The target was methylated-DNA--[protein]-cysteine S-methyltransferase from Bacillaceae.

Target sequence: MTYYYTYYHHPLAGDLYLLANEEQLVSISFGEDDFKKRRKKLNVTINKEHLVFTKIIPLLSAYLNGEVVDFPVVCILNGTEFQRLVWEEISKIPRGETRTYSEIAAAIKRPLAVRAVGQASRANPFPFIIPCHRVVGKNGTLTGYAGSRIHIKELLLKGEQIGQRAFQ

Starting minibinder sequence: QLVGPAEATDEDGKRVTLTELRLRRLKNAETDDTYFASFSSDDPDSPIKGGLGEAVRTDDPNTFDVDAIYLDKDRKLRESKLRIRLLQ

The two are predicted to dock like this:
């Protein structure tokens, strides 16, 4: 099976790598190193004109520039049953709101699995679309791989809070 | 929407060139002079990589006071008041 990729640069997010099959988005990766891990053992070909990419890139750009954006893109959600439960619950978090890892754990009826929820959140294959940046630690603290993603999460949350007051 | 290159001045008076400033009016603002600002620089040595904030137009129609949060050249998050002038 052939997969397609492209990359898209934004000053806030850096280099984003997009991976798709024939019709569906497969992943969004932060930087080439993360992309190489996701493409492992896949036959990939660059295709900047793939219909999924031409649809999503303008939406990513608008979103990262602070606009209110929906992502009407078909995504393959490959993961364990636990991961999919976590990602589905995260997808329900409205723009401008947050939930704690404990609240996600309780919502999927796994209240003792808070650490595992955090691991599933970090494994999210579709940042921005599945809004893992809206999941925070107790007292609103940001957790995860601090150096590479925590500052982007903080910017996204601030932009969403300001943008709640934005017009249509 | 206003879009173009810009120059930011920080609280210490330091000038920073921005490749792009985007301004969109805020609907529920107290005045018509309040905007959502997003901004960036393509210069790898810029002290401001990119950021955003709430902006208020000054007496100069091309200059805005921005309560900004931005990434510096080391990609660390900073909060600062910036005065940003949209260039023609």
């Amino acid at each position: 099976m052939t997969y397609y990729y492209t990359y898209y640069h934004h000053p806030l997010a850096g280099d984003l790598y997009l991976l798709a099959n024939e019709e569906q988005l497969v992943s969004i990766s932060f930087g080439e190193d993360d992309f190489k891990k996701r493409r492992k053992k896949l036959n990939v070909t660059i295709n900047k004109e793939h219909l999924v990419f031409t649809k999503i890139i303008p939406l990513l750009s608008a979103y990262l520039n602070g606009e209110v954006v929906d992502f009407p893109v078909v995504c393959i959600l490959n993961g364990t049953e636990f991961q999919r439960l976590v990602w589905e619950e995260i997808s329900k978090i409205p723009r401008g709101e947050t939930r704690t890892y404990s609240e996600i754990a309780a919502a999927i009826k796994r209240p003792l699995a808070v650490r595992a929820v955090g691991q599933a959140s970090r494994a999210n294959p579709f940042p921005f679309i599945i809004p893992c940046h809206r999941v925070v630690g107790k007292n609103g603290t940001l957790t995860g791989y601090a150096g590479s993603r925590i500052h982007i999460k903080e910017l996204l949350l601030k932009g969403e809070q300001i943008g709640q007051r934005a017009f249509q | 929407q206003l879009v173009g290159p810009a120059e930011a001045t920080d609280e210490d008076g330091k000038r920073v060139t921005l490749t792009e400033l985007r301004l969109r009016r805020l609907k529920n603002a107290e005045t018509d002079d309040t905007y959502f600002a997003s901004f960036s620089s393509d210069d790898p040595d810029s002290p401001i990589k990119g950021g955003l904030g709430e902006a208020v137009r000054t007496d100069d129609p091309n200059t805005f006071d921005v309560d900004a949060i931005y990434l510096d050249k080391d990609r660390k998050l900073r909060e600062s008041k910036l005065r940003i002038r949209l260039l023609q």

All structures and binding changes were computational predictions, not measurements.

## Mutant 1: Leu26Met

Leu26Met was predicted to be tolerated, and the starting design remained the reference, the best design so far. In this binder loop, leucine lay against target Arg165 and Ala166, whereas methionine kept only Ala166. Elsewhere, target Lys158 traded its contact with binder Leu52 for a salt bridge to Glu79.

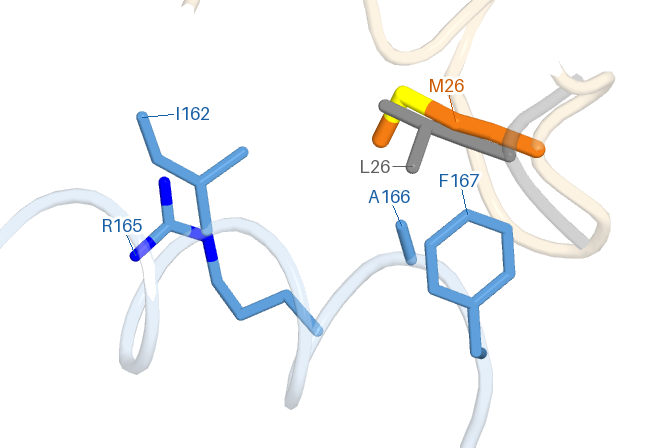
Leu26Met near target Arg165 and Ala166, with the old side chain gray, the new one orange and target residues blue. The close-ups each come from a single predicted structure, whose polar contacts are dashed; the discussion ignores those that don't recur across predictions.

## Mutant 2: Ser40Ile

Predicted affinity rose sharply with Ser40Ile, which became the reference. On binder strand 4, serine had rested against target Pro11, while isoleucine only grazed His10 and Asn65, so local contacts did not explain the gain. Isoleucine's preference for strands may have steadied the sheet, and a new salt bridge from binder Arg22 to target Glu67 may have helped.

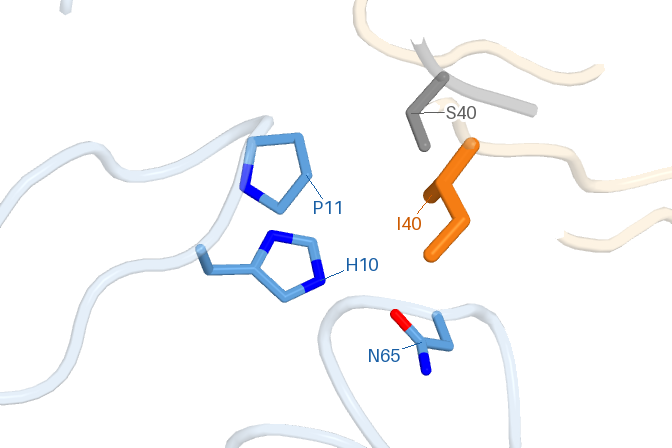
Ser40Ile beside target His10, Pro11 and Asn65.

## Mutant 3: Ser38Asp

Ser38Asp was predicted to be severely damaging and was dropped. The serine, also on strand 4, had hydrogen-bonded to the backbone of target Asn65. The mutant could not be placed reliably, leaving its contacts unknown, but a larger, charged group probably fitted poorly where a small hydroxyl had served.

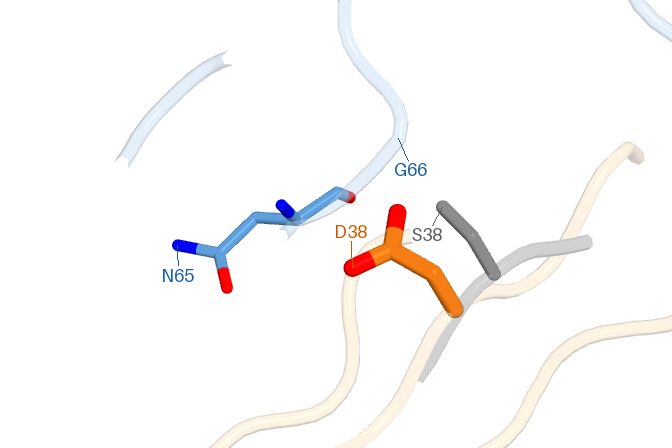
Ser38Asp with target Asn65 and Gly66.

## Mutant 4: Leu77Ile

By the model, Leu77Ile was less likely to bind than the reference. Leucine on binder strand 7 met His151, Glu154 and Leu155 of a target helix. Isoleucine lost Glu154, and binder Leu71 parted from target Leu155, suggesting that branching nearer the backbone disturbed the shared packing.

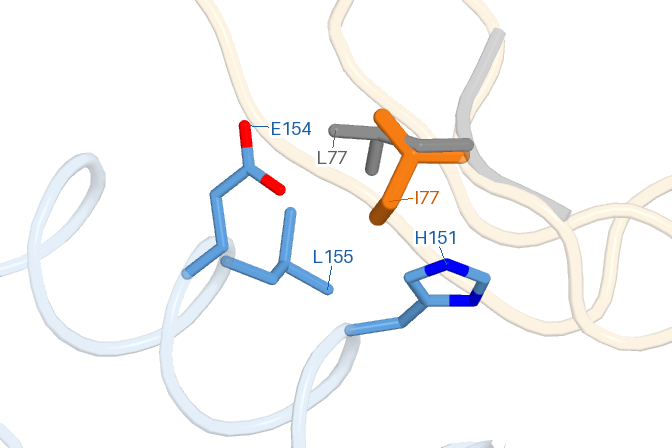
Leu77Ile against target His151, Glu154 and Leu155.

## Mutant 5: Arg24His

Arg24His was predicted to weaken binding and was not kept. Arginine on binder strand 3 hydrogen-bonded to the backbone of target Gly66 and touched Ala166. Histidine, probably too short for that bond, contacted target Phe167 instead, while binder Arg25 lost its backbone pairing with that residue.

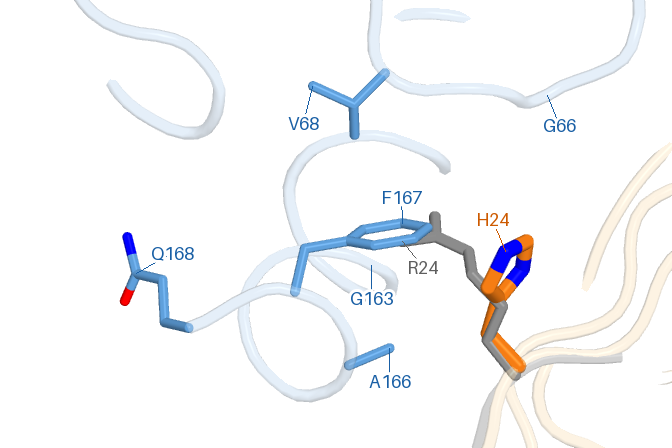
Arg24His among target Gly66, Ala166 and Phe167.

## Mutant 6: Leu77Val

With Leu77Val, predicted affinity fell and the reference stood. Valine retained target His151 and Glu154 but no longer reached Leu155. Both beta-branched replacements thus gave up part of the helix, implying that leucine's shape mattered as well as its hydrophobicity.

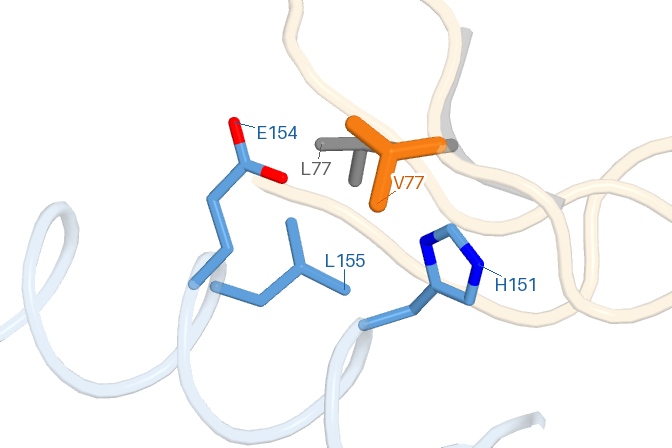
Leu77Val alongside target His151, Glu154 and Leu155.

## Mutant 7: Leu71Phe

Leu71Phe was predicted to weaken binding greatly and was discarded. On binder strand 6, both side chains contacted target Leu12, His151, Ile152 and Leu155. The unchanged partners offered no explanation, although the rigid ring may have been too bulky for this largely hydrophobic site.

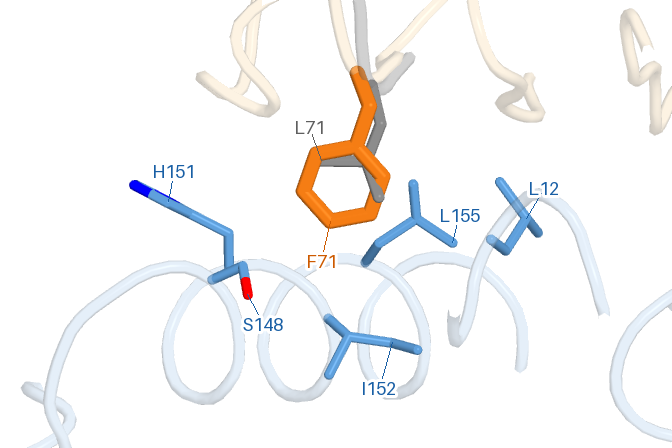
Leu71Phe amid target Leu12, His151, Ile152 and Leu155.

## Mutant 8: Arg24Lys

The Arg24Lys mutation was predicted to be damaging, leaving the reference unchanged. Lysine preserved the positive charge and the contact with target Ala166, but not the hydrogen bond to Gly66. Charge alone therefore seemed unable to replace the reach and bonding geometry of arginine's guanidinium group.

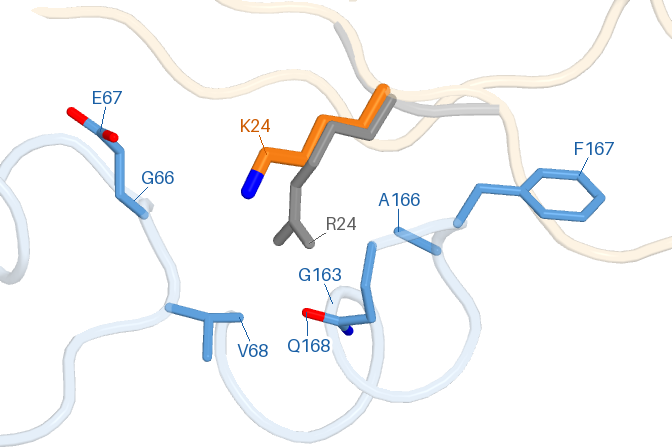
Arg24Lys near target Gly66, Glu67 and Ala166.

## Mutant 9: Phe36Leu

Phe36Leu left predicted affinity about level and was not adopted. The ring on binder strand 4 covered target Gly159, Ile162, Gly163 and Ala166, while leucine held only Ile162. Binder Ser38 also lost its hydrogen bond to target Asn65, so neither that bond nor the ring's broad coverage appeared indispensable.

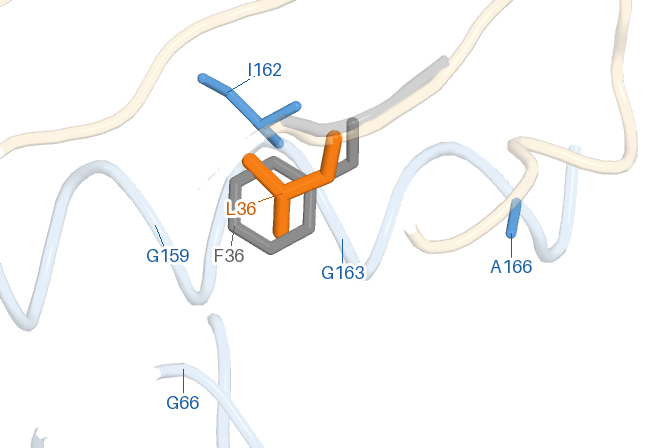
Phe36Leu facing target Gly159, Ile162, Gly163 and Ala166.

## Mutant 10: Gly53Ile

Predicted affinity fell steeply with Gly53Ile, which was rejected. Either residue on binder strand 5 merely brushed target Ile162, so direct contact did not account for the loss. Added bulk may have shifted the sheet, since binder Arg24 separated from target Ala166, and binder Ile69 from target Leu155.

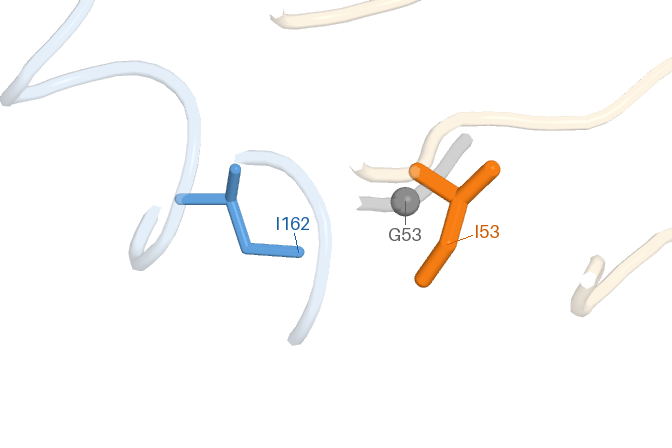
Gly53Ile next to target Ile162.

## Mutant 11: Arg24Leu

The model made Arg24Leu far less likely to bind than the reference. Leucine lay against target Ala166 and Phe167, but its side chain could not hydrogen-bond to Gly66. Histidine and lysine had also lost this bond, supporting the inference that it was a central part of arginine's contribution.

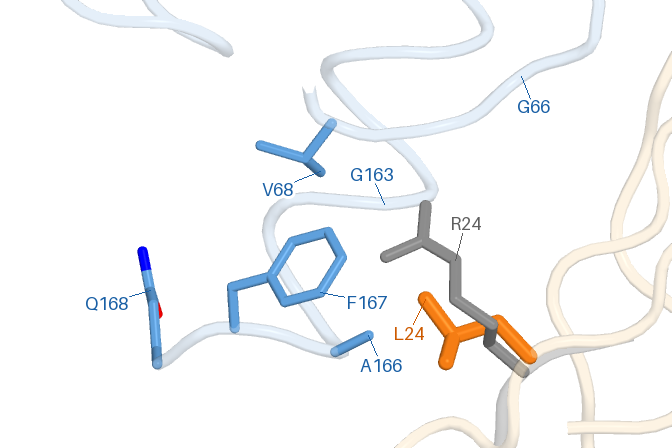
Arg24Leu with target Gly66, Ala166 and Phe167.

## Mutant 12: Asn28Asp

Asn28Asp was predicted to be neutral and was not carried forward. Asparagine in this binder loop had no consistent target partner, whereas aspartate formed a salt bridge with target Arg165. The cost of drawing both charges away from water may have offset their attraction.

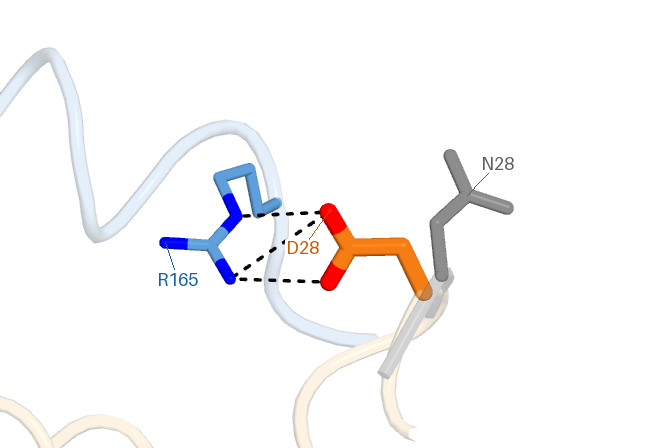
Asn28Asp beside target Arg165.

## Mutant 13: Asp42Tyr

Asp42Tyr was predicted to be advantageous, making Ser40Ile/Asp42Tyr the reference. Aspartate in this binder loop had scarcely reached target Pro11. Tyrosine settled against it and hydrogen-bonded to target Asn65, while binder Ile40 gained firmer contact with target His10. Aromatic rings pair well with proline, which plausibly contributed to the gain.

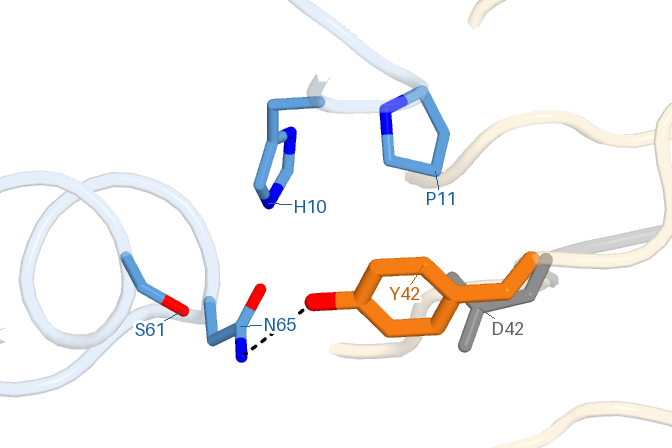
Asp42Tyr near target His10, Pro11 and Asn65.

## Mutant 14: Lys27Trp

Predicted binding was essentially unchanged by Lys27Trp, so the reference stayed. Both residues in this binder loop paired with target Arg165 through the backbone and touched Arg165, Ala166 and Phe167. Tryptophan added hydrogen bonds to the target backbone at Gln164 and Arg165 without evident benefit, suggesting that the shared contacts sufficed.

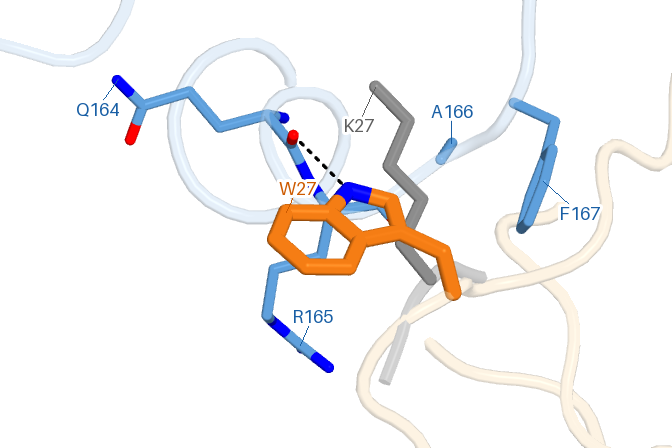
Lys27Trp along target Gln164, Arg165, Ala166 and Phe167.

## Mutant 15: Ser38Val

Ser38Val was predicted to be highly damaging and was set aside. Valine lost serine's hydrogen bond to target Asn65 and found no stable partner. The binder shifted, breaking the links from its Arg22 and Arg25 to target Glu67 and Phe167, respectively. Together with Ser38Asp, this suggested little room for anything larger than serine.

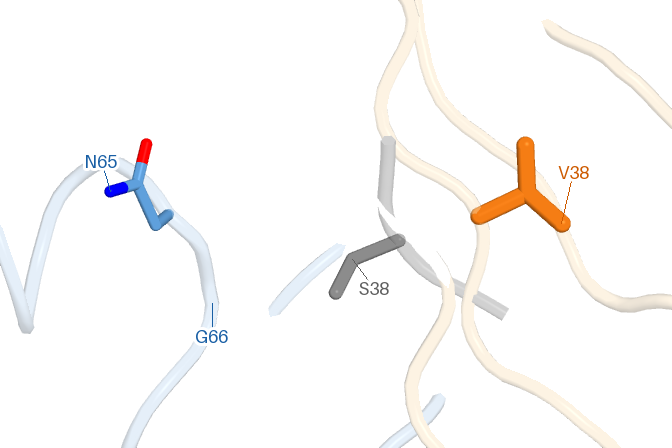
Ser38Val by target Asn65 and Gly66.

## Mutant 16: Ile69Asp

Ile69Asp was predicted to strengthen binding and joined the reference. Isoleucine on binder strand 6 had touched target Leu155 and Lys158. Aspartate gave up Leu155 but formed a salt bridge with Lys158, which binder Glu79 now also bridged. This charge pairing apparently outweighed both the reduced hydrophobic contact and the loss of binder Tyr42's hydrogen bond to target Asn65.

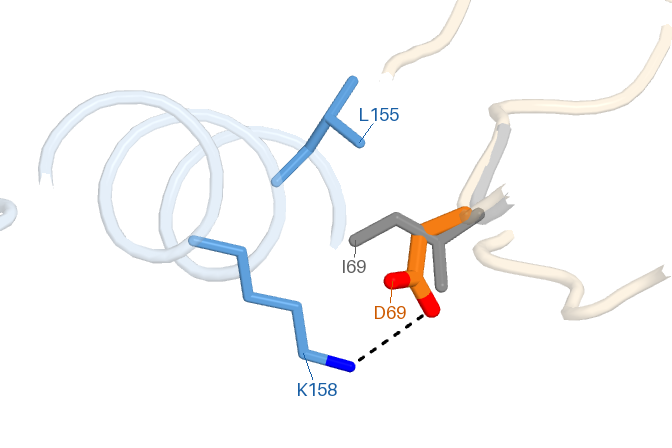
Ile69Asp facing target Leu155 and Lys158.

## Mutant 17: Arg25Leu

Predicted affinity dropped far below the reference with Arg25Leu, which was not retained. Arginine on binder strand 3 had lain against target Phe167 and paired with its backbone, while leucine made no lasting target contact. Binder Arg22 also lost its salt bridge to target Glu67, suggesting that the strand had been repositioned.

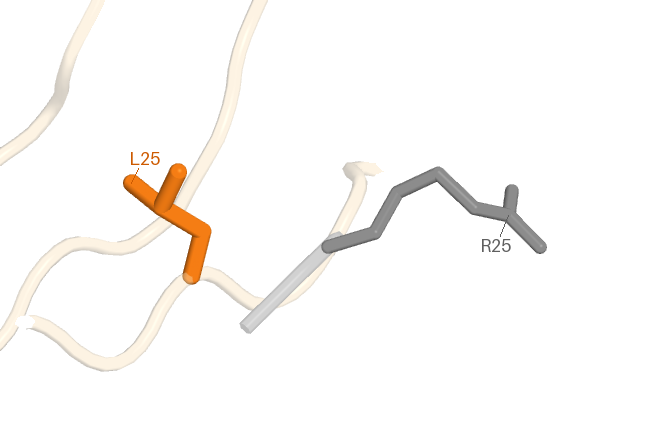
Arg25Leu with the old binder overlaid on the new pose and no target residue near enough to draw.

## Final design and target preferences

The best design was Ser40Ile/Asp42Tyr/Ile69Asp, which had a confidently modelled interface and was predicted to bind far better than the start.

Final sequence: QLVGPAEATDEDGKRVTLTELRLRRLKNAETDDTYFASFISYDPDSPIKGGLGEAVRTDDPNTFDVDADYLDKDRKLRESKLRIRLLQ

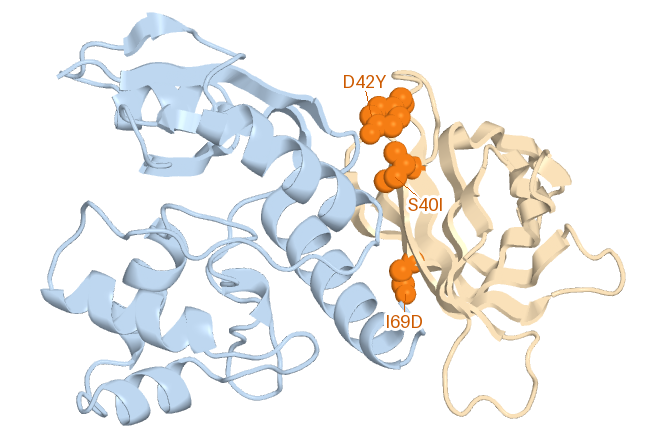
The final complex, with the target pale blue, the binder pale orange and the Ser40Ile/Asp42Tyr/Ile69Asp side chains as orange spheres.

The predictions favored a binder sheet presenting closely fitted hydrophobic side chains to the target helix around Leu155. Leucine suited binder positions 71 and 77, with support from Leu52, and position 36 accepted phenylalanine or leucine against target Ile162. Aspartate was preferred at binder position 69, opposite target Lys158. Near target Pro11 and Asn65, the favored binder residues were a small serine at 38, isoleucine at 40 and an aromatic tyrosine at 42. Arginines at binder positions 24 and 25 held the target loops at Gly66 and Phe167.

By the model, the changes to avoid were added bulk at binder positions 38, 53 and 71, beta branching at 77, and replacement of Arg24 or Arg25. Binder loop positions 26 to 28 tolerated the mutations tried, but extra polar contacts there brought no predicted gain.